A minibinder against a TetR family regulator

The target is a TetR family transcriptional regulator from Enterobacteriaceae, possibly a single domain of it. The site is largely helical, with nonpolar side chains such as tryptophan, leucine and methionine bordered by charged residues and loops.

Target sequence: IRTLLDAWQVPPPATWRARLHAMLGSEDGGFEPYIKLWREAQILADRDPHIRDAYLLTMQMWHEETVTIIEQGKQAGEFTFTANATDIAWRLIALVCGLDGMYVLGIPEMADLAFKYHLDRMITLELFA

The starting binder has 63 residues in three helices: MTIESRVEEILRSSPDRRELIVNLLKLATELFREARASGDDSSEGINAHRIFREVLFRVDRAL

Here is the predicted structure of the unmutated complex.
């Protein structure tokens, strides 16, 4: 069984599209219920300033890492978008959060592979324009 | 301190679910900051996200 420290040293995927999937949680083709605690925090943040402050900071850092991948992918010539990278990153993150919410409802169209499919479709539309 | 021992301490020291959530979110922030400090490329940030995803998965199953 691989330790969490070993996972820390896993090399990045070869393409920037694949790196973006990894940062957004879809690299293995499915979306895991591990986000239950994350989703709970999102709901509670509106009423609990302590949770809100921690959640906001985590979301901002996740967003910054996502922006980095989007910008580096354009700089490397893989992505061809002209829109604002900060805005693209928020849209992709919002989609991930929304897809996670739909996954837990058991909607048949939202089976494991549907998460990666919808995210990958949005990545294509946003970044390969 | 290993990430496993950091998670175990969070579980032992969080008196209720509210504090558990806060402490796990703080761990996520720490992991992203540690990744940023180690370099400019995206590989360490991706690994921070992978690790935090696994942490949330393991904590959720323990509850």
């Amino acid at each position: 069984i691989r330790t969490l420290l070993d996972a820390w040293q896993v090399p990045p995927p070869a393409t920037w599209r694949a790196r973006l999937h990894a940062m957004l949680g879809s690299e293995d083709g499915g979306f895991e219920p591990y986000i239950k605690l994350w989703r709970e925090a999102q709901i509670l943040a509106d009423r609990d300033p302590h949770i809100r402050d921690a959640y906001l900071l985590t979301m901002q850092m996740w967003h910054e890492e996502t922006v980095t991948i989007i910008e580096q992918g354009k700089q490397a010539g893989e992505f061809t978008f002209t829109a604002n990278a900060t805005d693209i990153a928020w849209r992709l993150i919002a989609l991930v959060c929304g897809l996670d919410g739909m996954y837990v409802l058991g909607i048949p169209e939202m089976a494991d592979l549907a998460f990666k499919y919808h995210l990958d479709r949005m990545i294509t539309l946003e970044l390969f324009a | 301190m290993t990430i496993e021992s950091r998670v175990e301490e969070i579980l032992r020291s969080s008196p209720d679910r509210r504090e558990l959530i806060v402490n796990l979110l703080k761990l996520a922030t720490e992991l992203f900051r540690e990744a940023r400090a180690s370099g400019d490329d995206s590989s360490e940030g991706i690994n921070a996200h992978r690790i935090f995803r696994e942490v949330l998965f393991r904590v959720d199953r323990a509850l």

The binder's second and third helices make most of the contacts. All structures and effects on binding described here are computed, not measured. Each variant mutates the working design, the best binder so far, and is compared with it.

1. The first variant has leucine in place of Ile51, a third-helix residue that rests against the target's Leu4, Ala7 and Trp8. Predicted binding is about the same, and the starting binder remains the working design. Leucine meets target Leu5 instead, while binder Asn47 loses its hydrogen bond to the Trp8 backbone. A nonpolar side chain of equal size seems acceptable even with different partners.

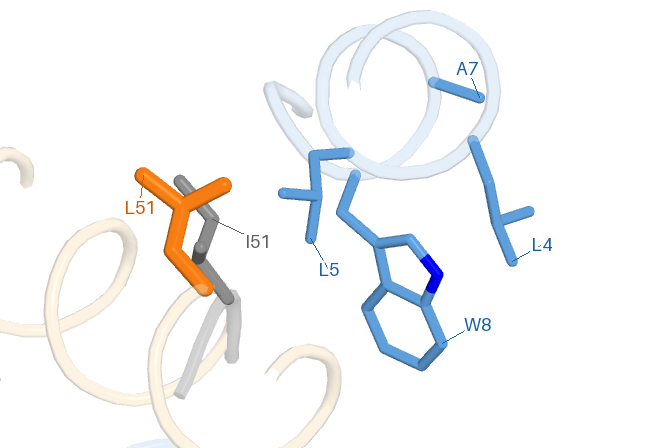
Leucine in place of Ile51 near Leu4, Leu5, Ala7 and Trp8, with the old side chain gray, the new one orange and target residues blue. Dashes in these pictures mark polar contacts in a single prediction; the discussion ignores those that don't recur across predictions.

2. Aspartate goes in place of Glu44, which only grazes target Trp8 from the third helix. No real change in binding is expected, and glutamate stays. The shorter acid is just as marginal a partner for Trp8, so keeping the charge while trimming the length probably alters little.

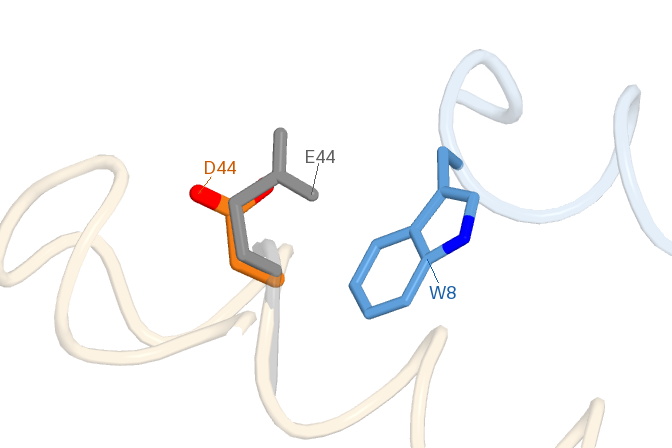
Aspartate in place of Glu44, beside target Trp8.

3. Two third-helix mutations come together: alanine in place of Ile46 and leucine in place of His49. Ile46 lies against the target's Arg19, Ala22 and Ile69; His49 touches target Met23 and Trp62 and hydrogen-bonds to the Met23 backbone. The pair is predicted to impair binding severely and is dropped. The binder can no longer be placed reliably on the target. Alanine removes nonpolar bulk and leucine cannot make the hydrogen bond, but their effects cannot be separated.

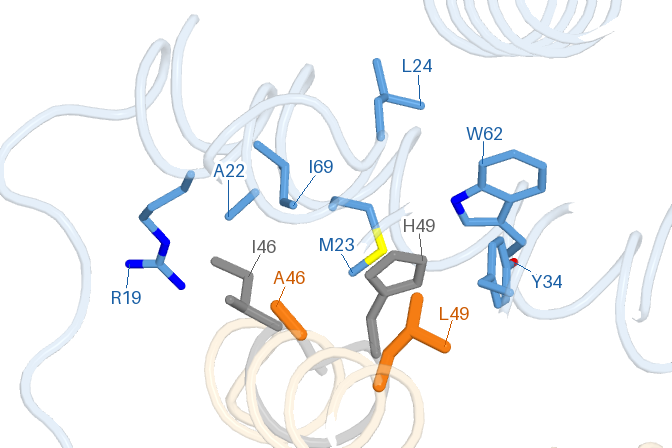
Alanine in place of Ile46 and leucine in place of His49, with target Arg19, Ala22, Met23, Trp62 and Ile69.

4. This variant has lysine in place of Ile21, which contacts the target's Glu40 and Ala41 from the second helix, and glutamine in place of Asp40, a loop residue skimming target Thr68 and Gln72. Together they are expected to hurt badly, and neither is kept. Lysine forms a salt bridge with Glu40 and touches target Leu37 but leaves Ala41, while the glutamine stays peripheral. Lost nonpolar contact may be responsible, though either mutation could contribute.

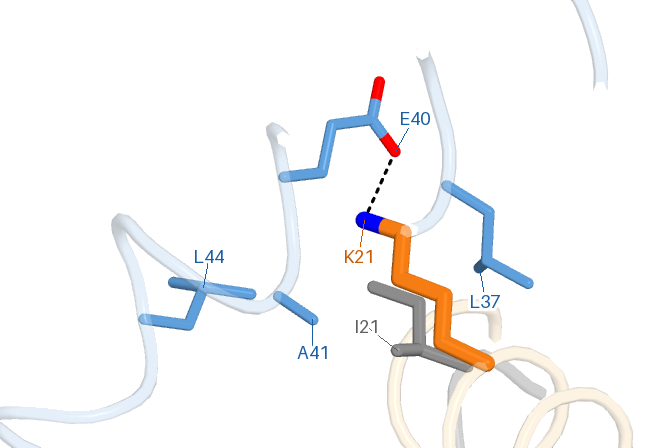
Lysine in place of Ile21, among target Leu37, Glu40, Ala41 and Leu44.

5. Next comes arginine in place of Ile21, the same neighbor of target Glu40 and Ala41. It is predicted to impair binding, so isoleucine stays. Arginine pairs with Glu40 and reaches the target's Leu37 and Leu44, but as with lysine, Ala41 is abandoned and binder Arg17 no longer lies against Glu40. A salt bridge appears to be poor compensation for a compact hydrophobic side chain here.

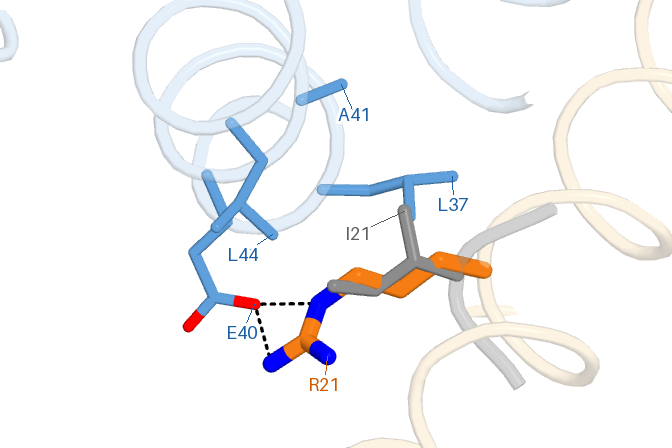
Arginine in place of Ile21, with target Leu37, Glu40, Ala41 and Leu44.

6. Phenylalanine is tried in place of Ile51, against the target's Leu4, Ala7 and Trp8. This is expected to hurt and is set aside. The ring finds no stable partner, and binder Asn47 loses its hydrogen bond to the backbone of target Val10. Since leucine is tolerated, the likely trouble is the ring's size and rigidity.

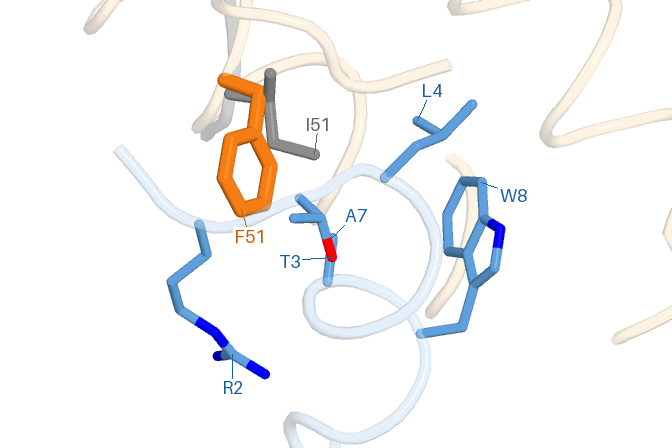
Phenylalanine in place of Ile51, near target Leu4, Ala7 and Trp8.

7. In the second helix, glycine goes in place of Ala28, which just brushes target Thr58. The mutation is predicted to improve binding, and this variant becomes the working design. Glycine makes no steady contact itself, but binder Phe52 now reaches Thr58, and binder Arg36 gains a hydrogen bond to the backbone of target Glu64. Glycine usually destabilizes a helix, yet removing the methyl group may let its neighbors settle closer.

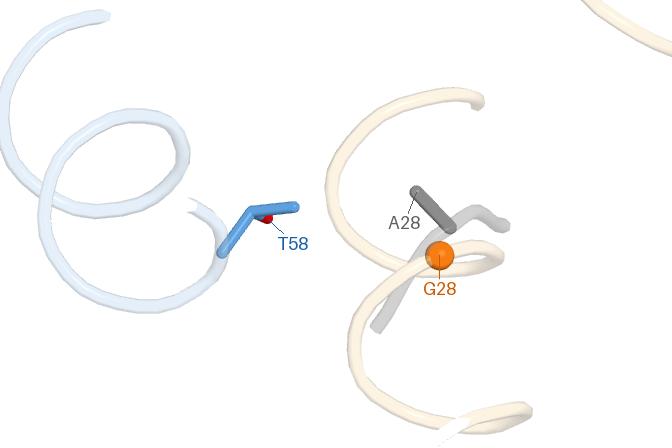
Glycine in place of Ala28, opposite target Thr58.

8. Here we have tryptophan in place of Arg18, a second-helix residue that forms a salt bridge with target Asp48 and lies along target His50 and Ile51. The prediction is a large loss of binding, so arginine stays. Tryptophan touches the target's Leu44 and Ile51 but gives up Asp48 and His50. Added hydrophobic surface apparently cannot replace the charge pair.

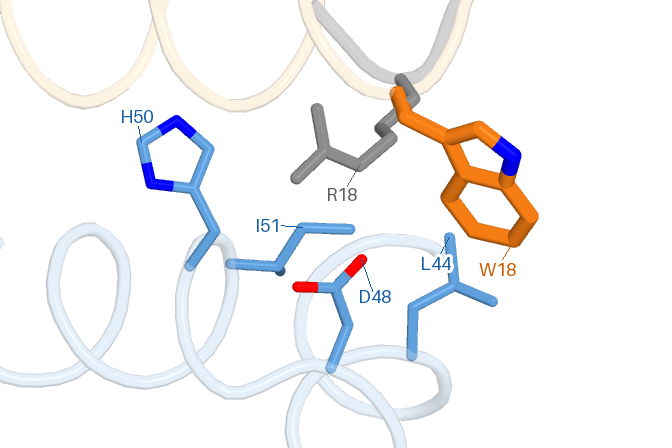
Tryptophan in place of Arg18, with target Leu44, Asp48, His50 and Ile51.

9. The third helix takes tyrosine in place of Ile46, neighbor of the target's Arg19, Ala22 and Ile69, and leucine in place of Phe57, which has no steady contact in this working design. Binding is predicted to be greatly impaired, and both are discarded. Tyrosine keeps Ala22 but trades Arg19 and Ile69 for target Pro12 and Pro13; leucine reaches target Pro33. The ring may not fit where isoleucine sits, although the leucine could share the blame.

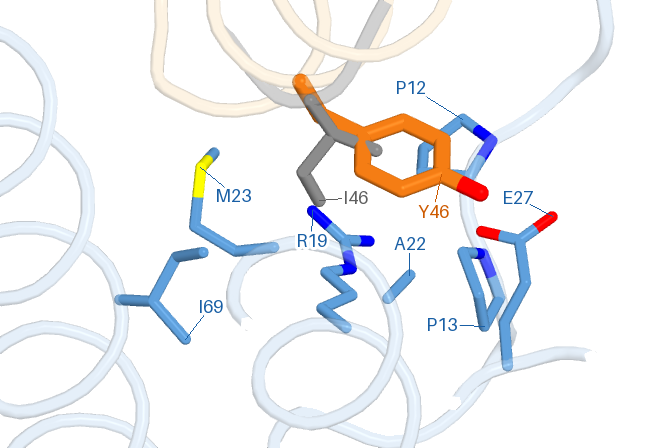
Tyrosine in place of Ile46, among target Pro12, Pro13, Arg19, Ala22 and Ile69.

10. In the first helix, lysine goes in place of Leu11, which has no lasting contact with the target. It is expected to hurt and is not kept. Lysine makes no steady contact either, yet binder Ile21, Leu25 and Thr29 lose interactions with target Ala41, Trp38 and Thr58, respectively. The effect looks indirect: the leucine may help hold the binder's own helices in position.

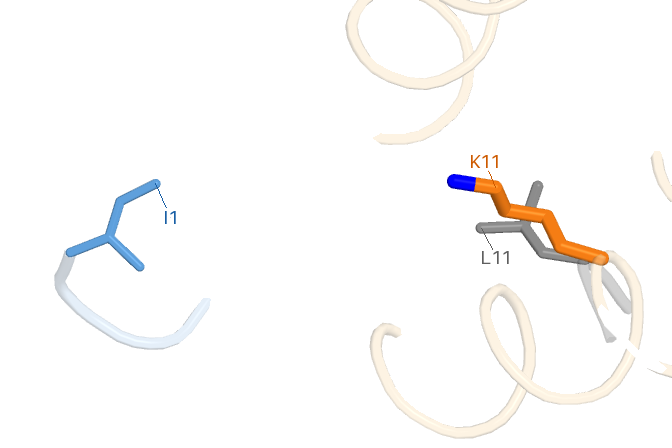
Lysine in place of Leu11, shown with target Ile1.

11. This variant combines threonine in place of Leu25 with arginine in place of Glu54. Leu25 sits against the target's Trp38, Ala54 and Tyr55, its backbone hydrogen-bonded to target Thr58; Glu54 touches target Leu4. The combination is expected to hurt greatly and is dropped. Threonine loses Tyr55 while keeping the other contacts, and arginine shifts to target Trp8. A smaller, more polar residue plausibly underfills the hydrophobic patch, though this pair alone cannot establish that.

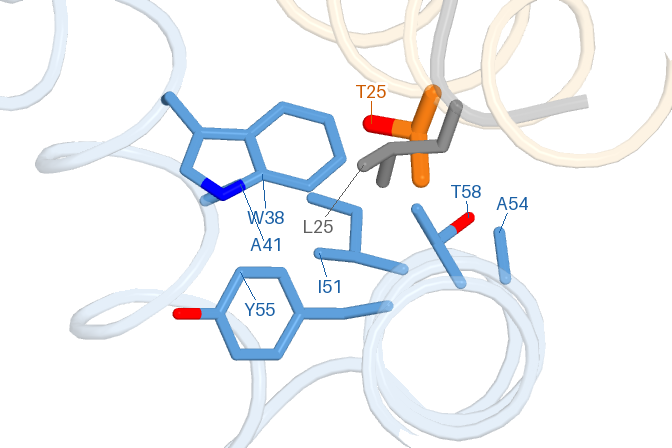
Threonine in place of Leu25, with target Trp38, Ala54, Tyr55 and Thr58.

12. Two third-helix acids change: glutamine in place of Glu44, now without a steady target contact, and glycine in place of Asp60, which grazes target Leu37. The pair is expected to help, and both join Gly28 in the working design. Glutamine lies against target Trp8 and hydrogen-bonds to its backbone, binder Asn47 gains contacts with target Ala7, and the new glycine remains marginal. An amide can donate a hydrogen bond where glutamate and aspartate cannot, which may explain the gain, but neither mutation is tested alone.

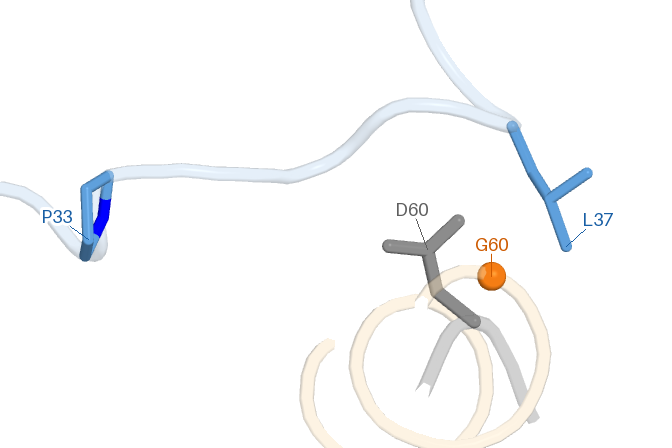
Glycine in place of Asp60, near target Pro33 and Leu37.

13. Methionine is tried in place of Ile46, which now contacts the target's Arg19, Met23 and Ile69. The change is predicted to impair binding, and isoleucine is retained. Methionine spreads to target Pro12, Pro13 and Ala22 but, like tyrosine, loses Ile69. Wider contact does not ensure a better fit, and the short, branched shape of isoleucine seems to matter.

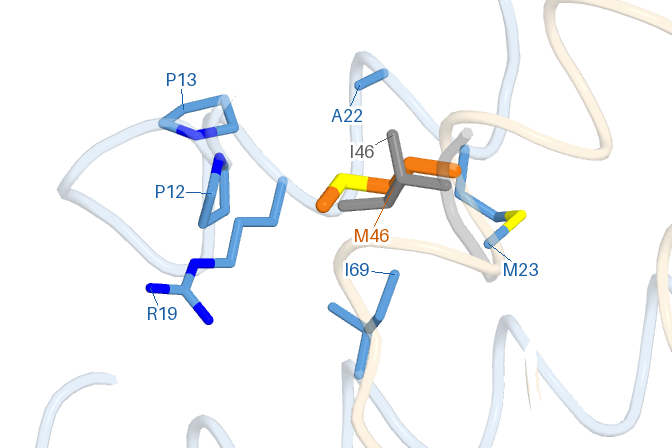
Methionine in place of Ile46, with target Pro12, Pro13, Arg19, Ala22, Met23 and Ile69.

14. Late in the second helix, tyrosine goes in place of Arg36, which makes a salt bridge with target Glu65 and a hydrogen bond to target Thr68. This is expected to hurt substantially, so arginine stays. Tyrosine merely skims Glu65 and reproduces neither interaction. That acidic edge probably needs a long, positively charged partner.

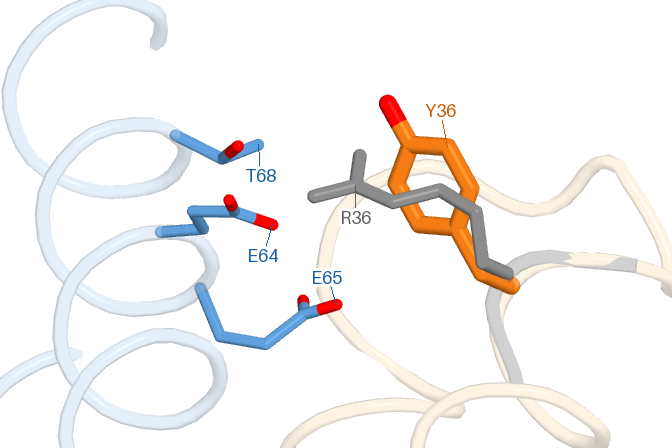
Tyrosine in place of Arg36, beside target Glu64, Glu65 and Thr68.

15. The next variant has arginine in place of Lys26, which brushes target His50, and isoleucine in place of His49, which contacts the target's Met23, Leu24 and Trp62 and hydrogen-bonds to the Met23 backbone. Predicted binding hardly moves, and the working design stands. Arginine stays peripheral, while isoleucine nestles against Met23, Trp62 and target Trp38. Nonpolar contact may offset the lost hydrogen bond.

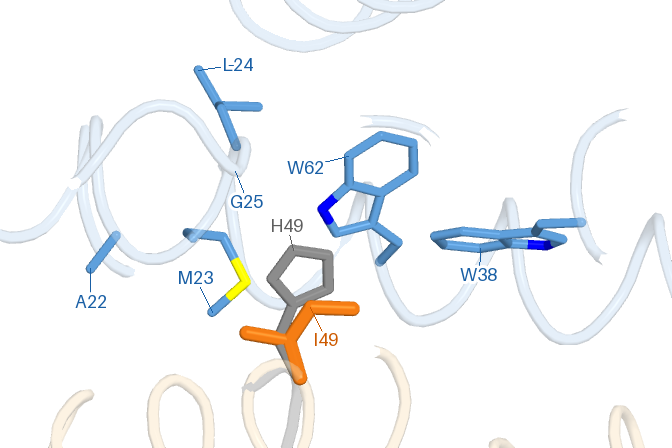
Isoleucine in place of His49, among target Met23, Leu24, Trp38 and Trp62.

16. Leucine goes in place of Glu54, the third-helix neighbor of target Leu4. It is expected neither to help nor to hurt, and is not adopted. Leucine keeps Leu4 and adds target Phe31, but binder Glu19 loses its hydrogen bond to target His50. Extra hydrophobic contact here seems to buy little.

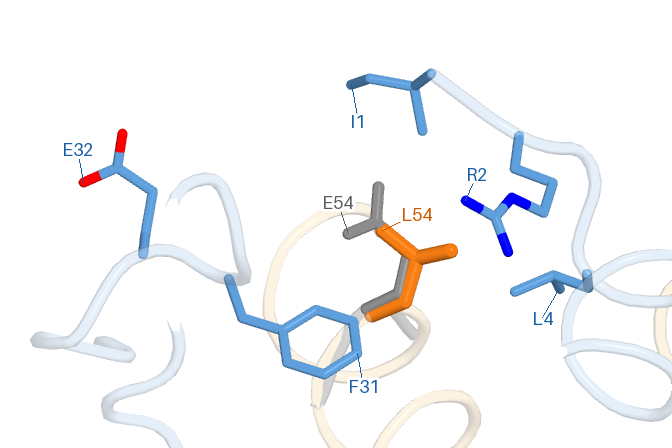
Leucine in place of Glu54, near target Leu4 and Phe31.

17. This pair is leucine in place of Val22, which rests on the target's His50 and Ile51, and glutamate in place of Arg58, which lightly touches target Ile1, Arg2 and Leu4. Binding is predicted to stay much the same, and neither is carried forward. Leucine keeps valine's partners, and glutamate finds no steady one. There seems to be room for a slightly larger side chain at binder position 22, and little need for the charge at 58.

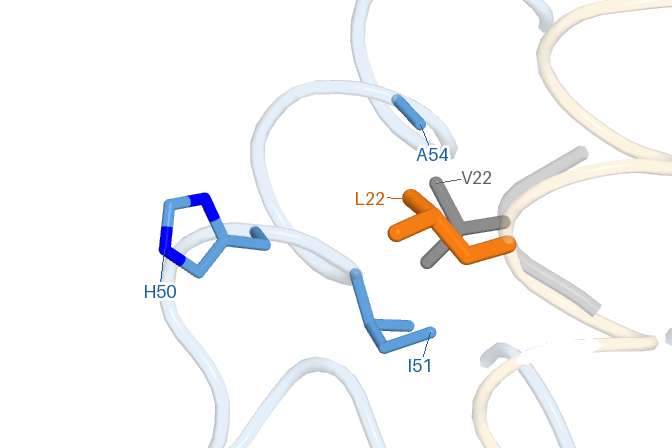
Leucine in place of Val22, with target His50, Ile51 and Ala54.

18. Isoleucine in place of His49, against target Met23, Leu24 and Trp62, is now paired with arginine in place of Glu54, beside target Leu4. No appreciable effect on binding is expected, so the working design is unchanged. Isoleucine again meets the target's Met23, Trp38 and Trp62, while arginine only grazes target Leu5. Tolerance of arginine here suggests that threonine at binder position 25 drives the loss in variant 11, although the backgrounds differ.

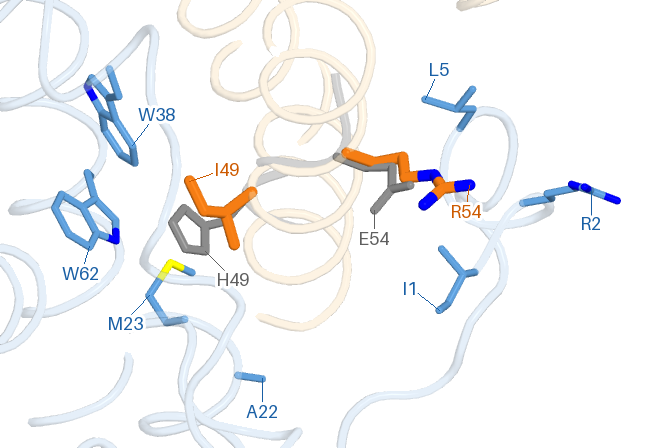
Isoleucine in place of His49 and arginine in place of Glu54, with target Leu5, Met23, Trp38 and Trp62.

19. Histidine goes in place of Arg17, which forms a salt bridge with target Glu40, and serine in place of Asp40, a loop residue now without a steady contact. Predicted binding is essentially unchanged, and neither is adopted. Histidine hydrogen-bonds to Glu40, and serine just reaches target Gln72. A polar partner may be enough for this glutamate.

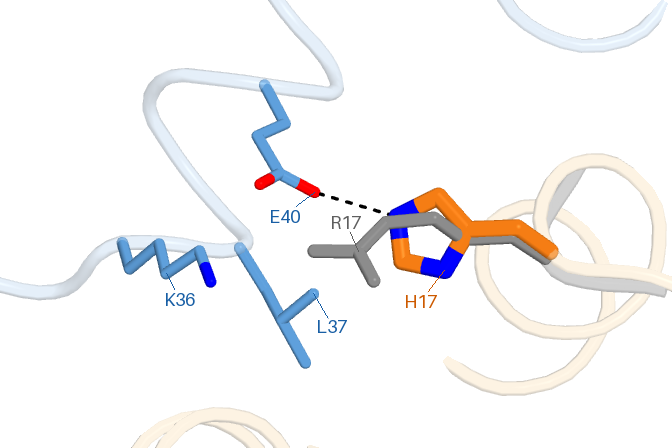
Histidine in place of Arg17, near target Lys36, Leu37 and Glu40.

The best design overall is variant 12, with glycine in place of Ala28, glutamine in place of Glu44 and glycine in place of Asp60. Its interface is modelled with confidence, and it is predicted to bind far better than the starting binder.

Final sequence: MTIESRVEEILRSSPDRRELIVNLLKLGTELFREARASGDDSSQGINAHRIFREVLFRVGRAL

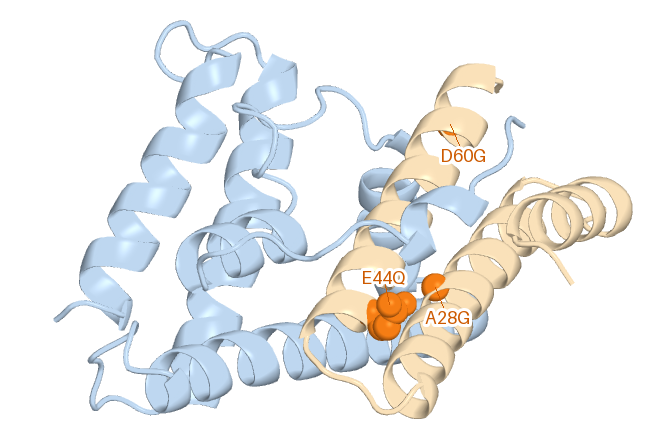
The final complex, with the target pale blue, the binder pale orange and side chains that differ from the start as orange spheres.

The predictions favor well-fitted aliphatic side chains on the binder: Ile21 against target Ala41, Ile46 against target Ile69, probably Leu25 against target Trp38 and Tyr55, and isoleucine or leucine at 51 by the target's N-terminus. They also favor two salt bridges, binder Arg18 with target Asp48 and binder Arg36 with target Glu65. Glycine is preferred to alanine at binder position 28, opposite target Thr58, and the combination of Gln44, facing target Trp8, with Gly60 is expected to help. Binder positions 17, 22, 49, 54 and 58 appear more forgiving.

The changes to avoid in the binder, by these predictions, are aromatic rings at 18, 36 or 51, a positive charge at 21, departures from isoleucine at 46, and lysine at 11, even though that position makes no steady contact with the target.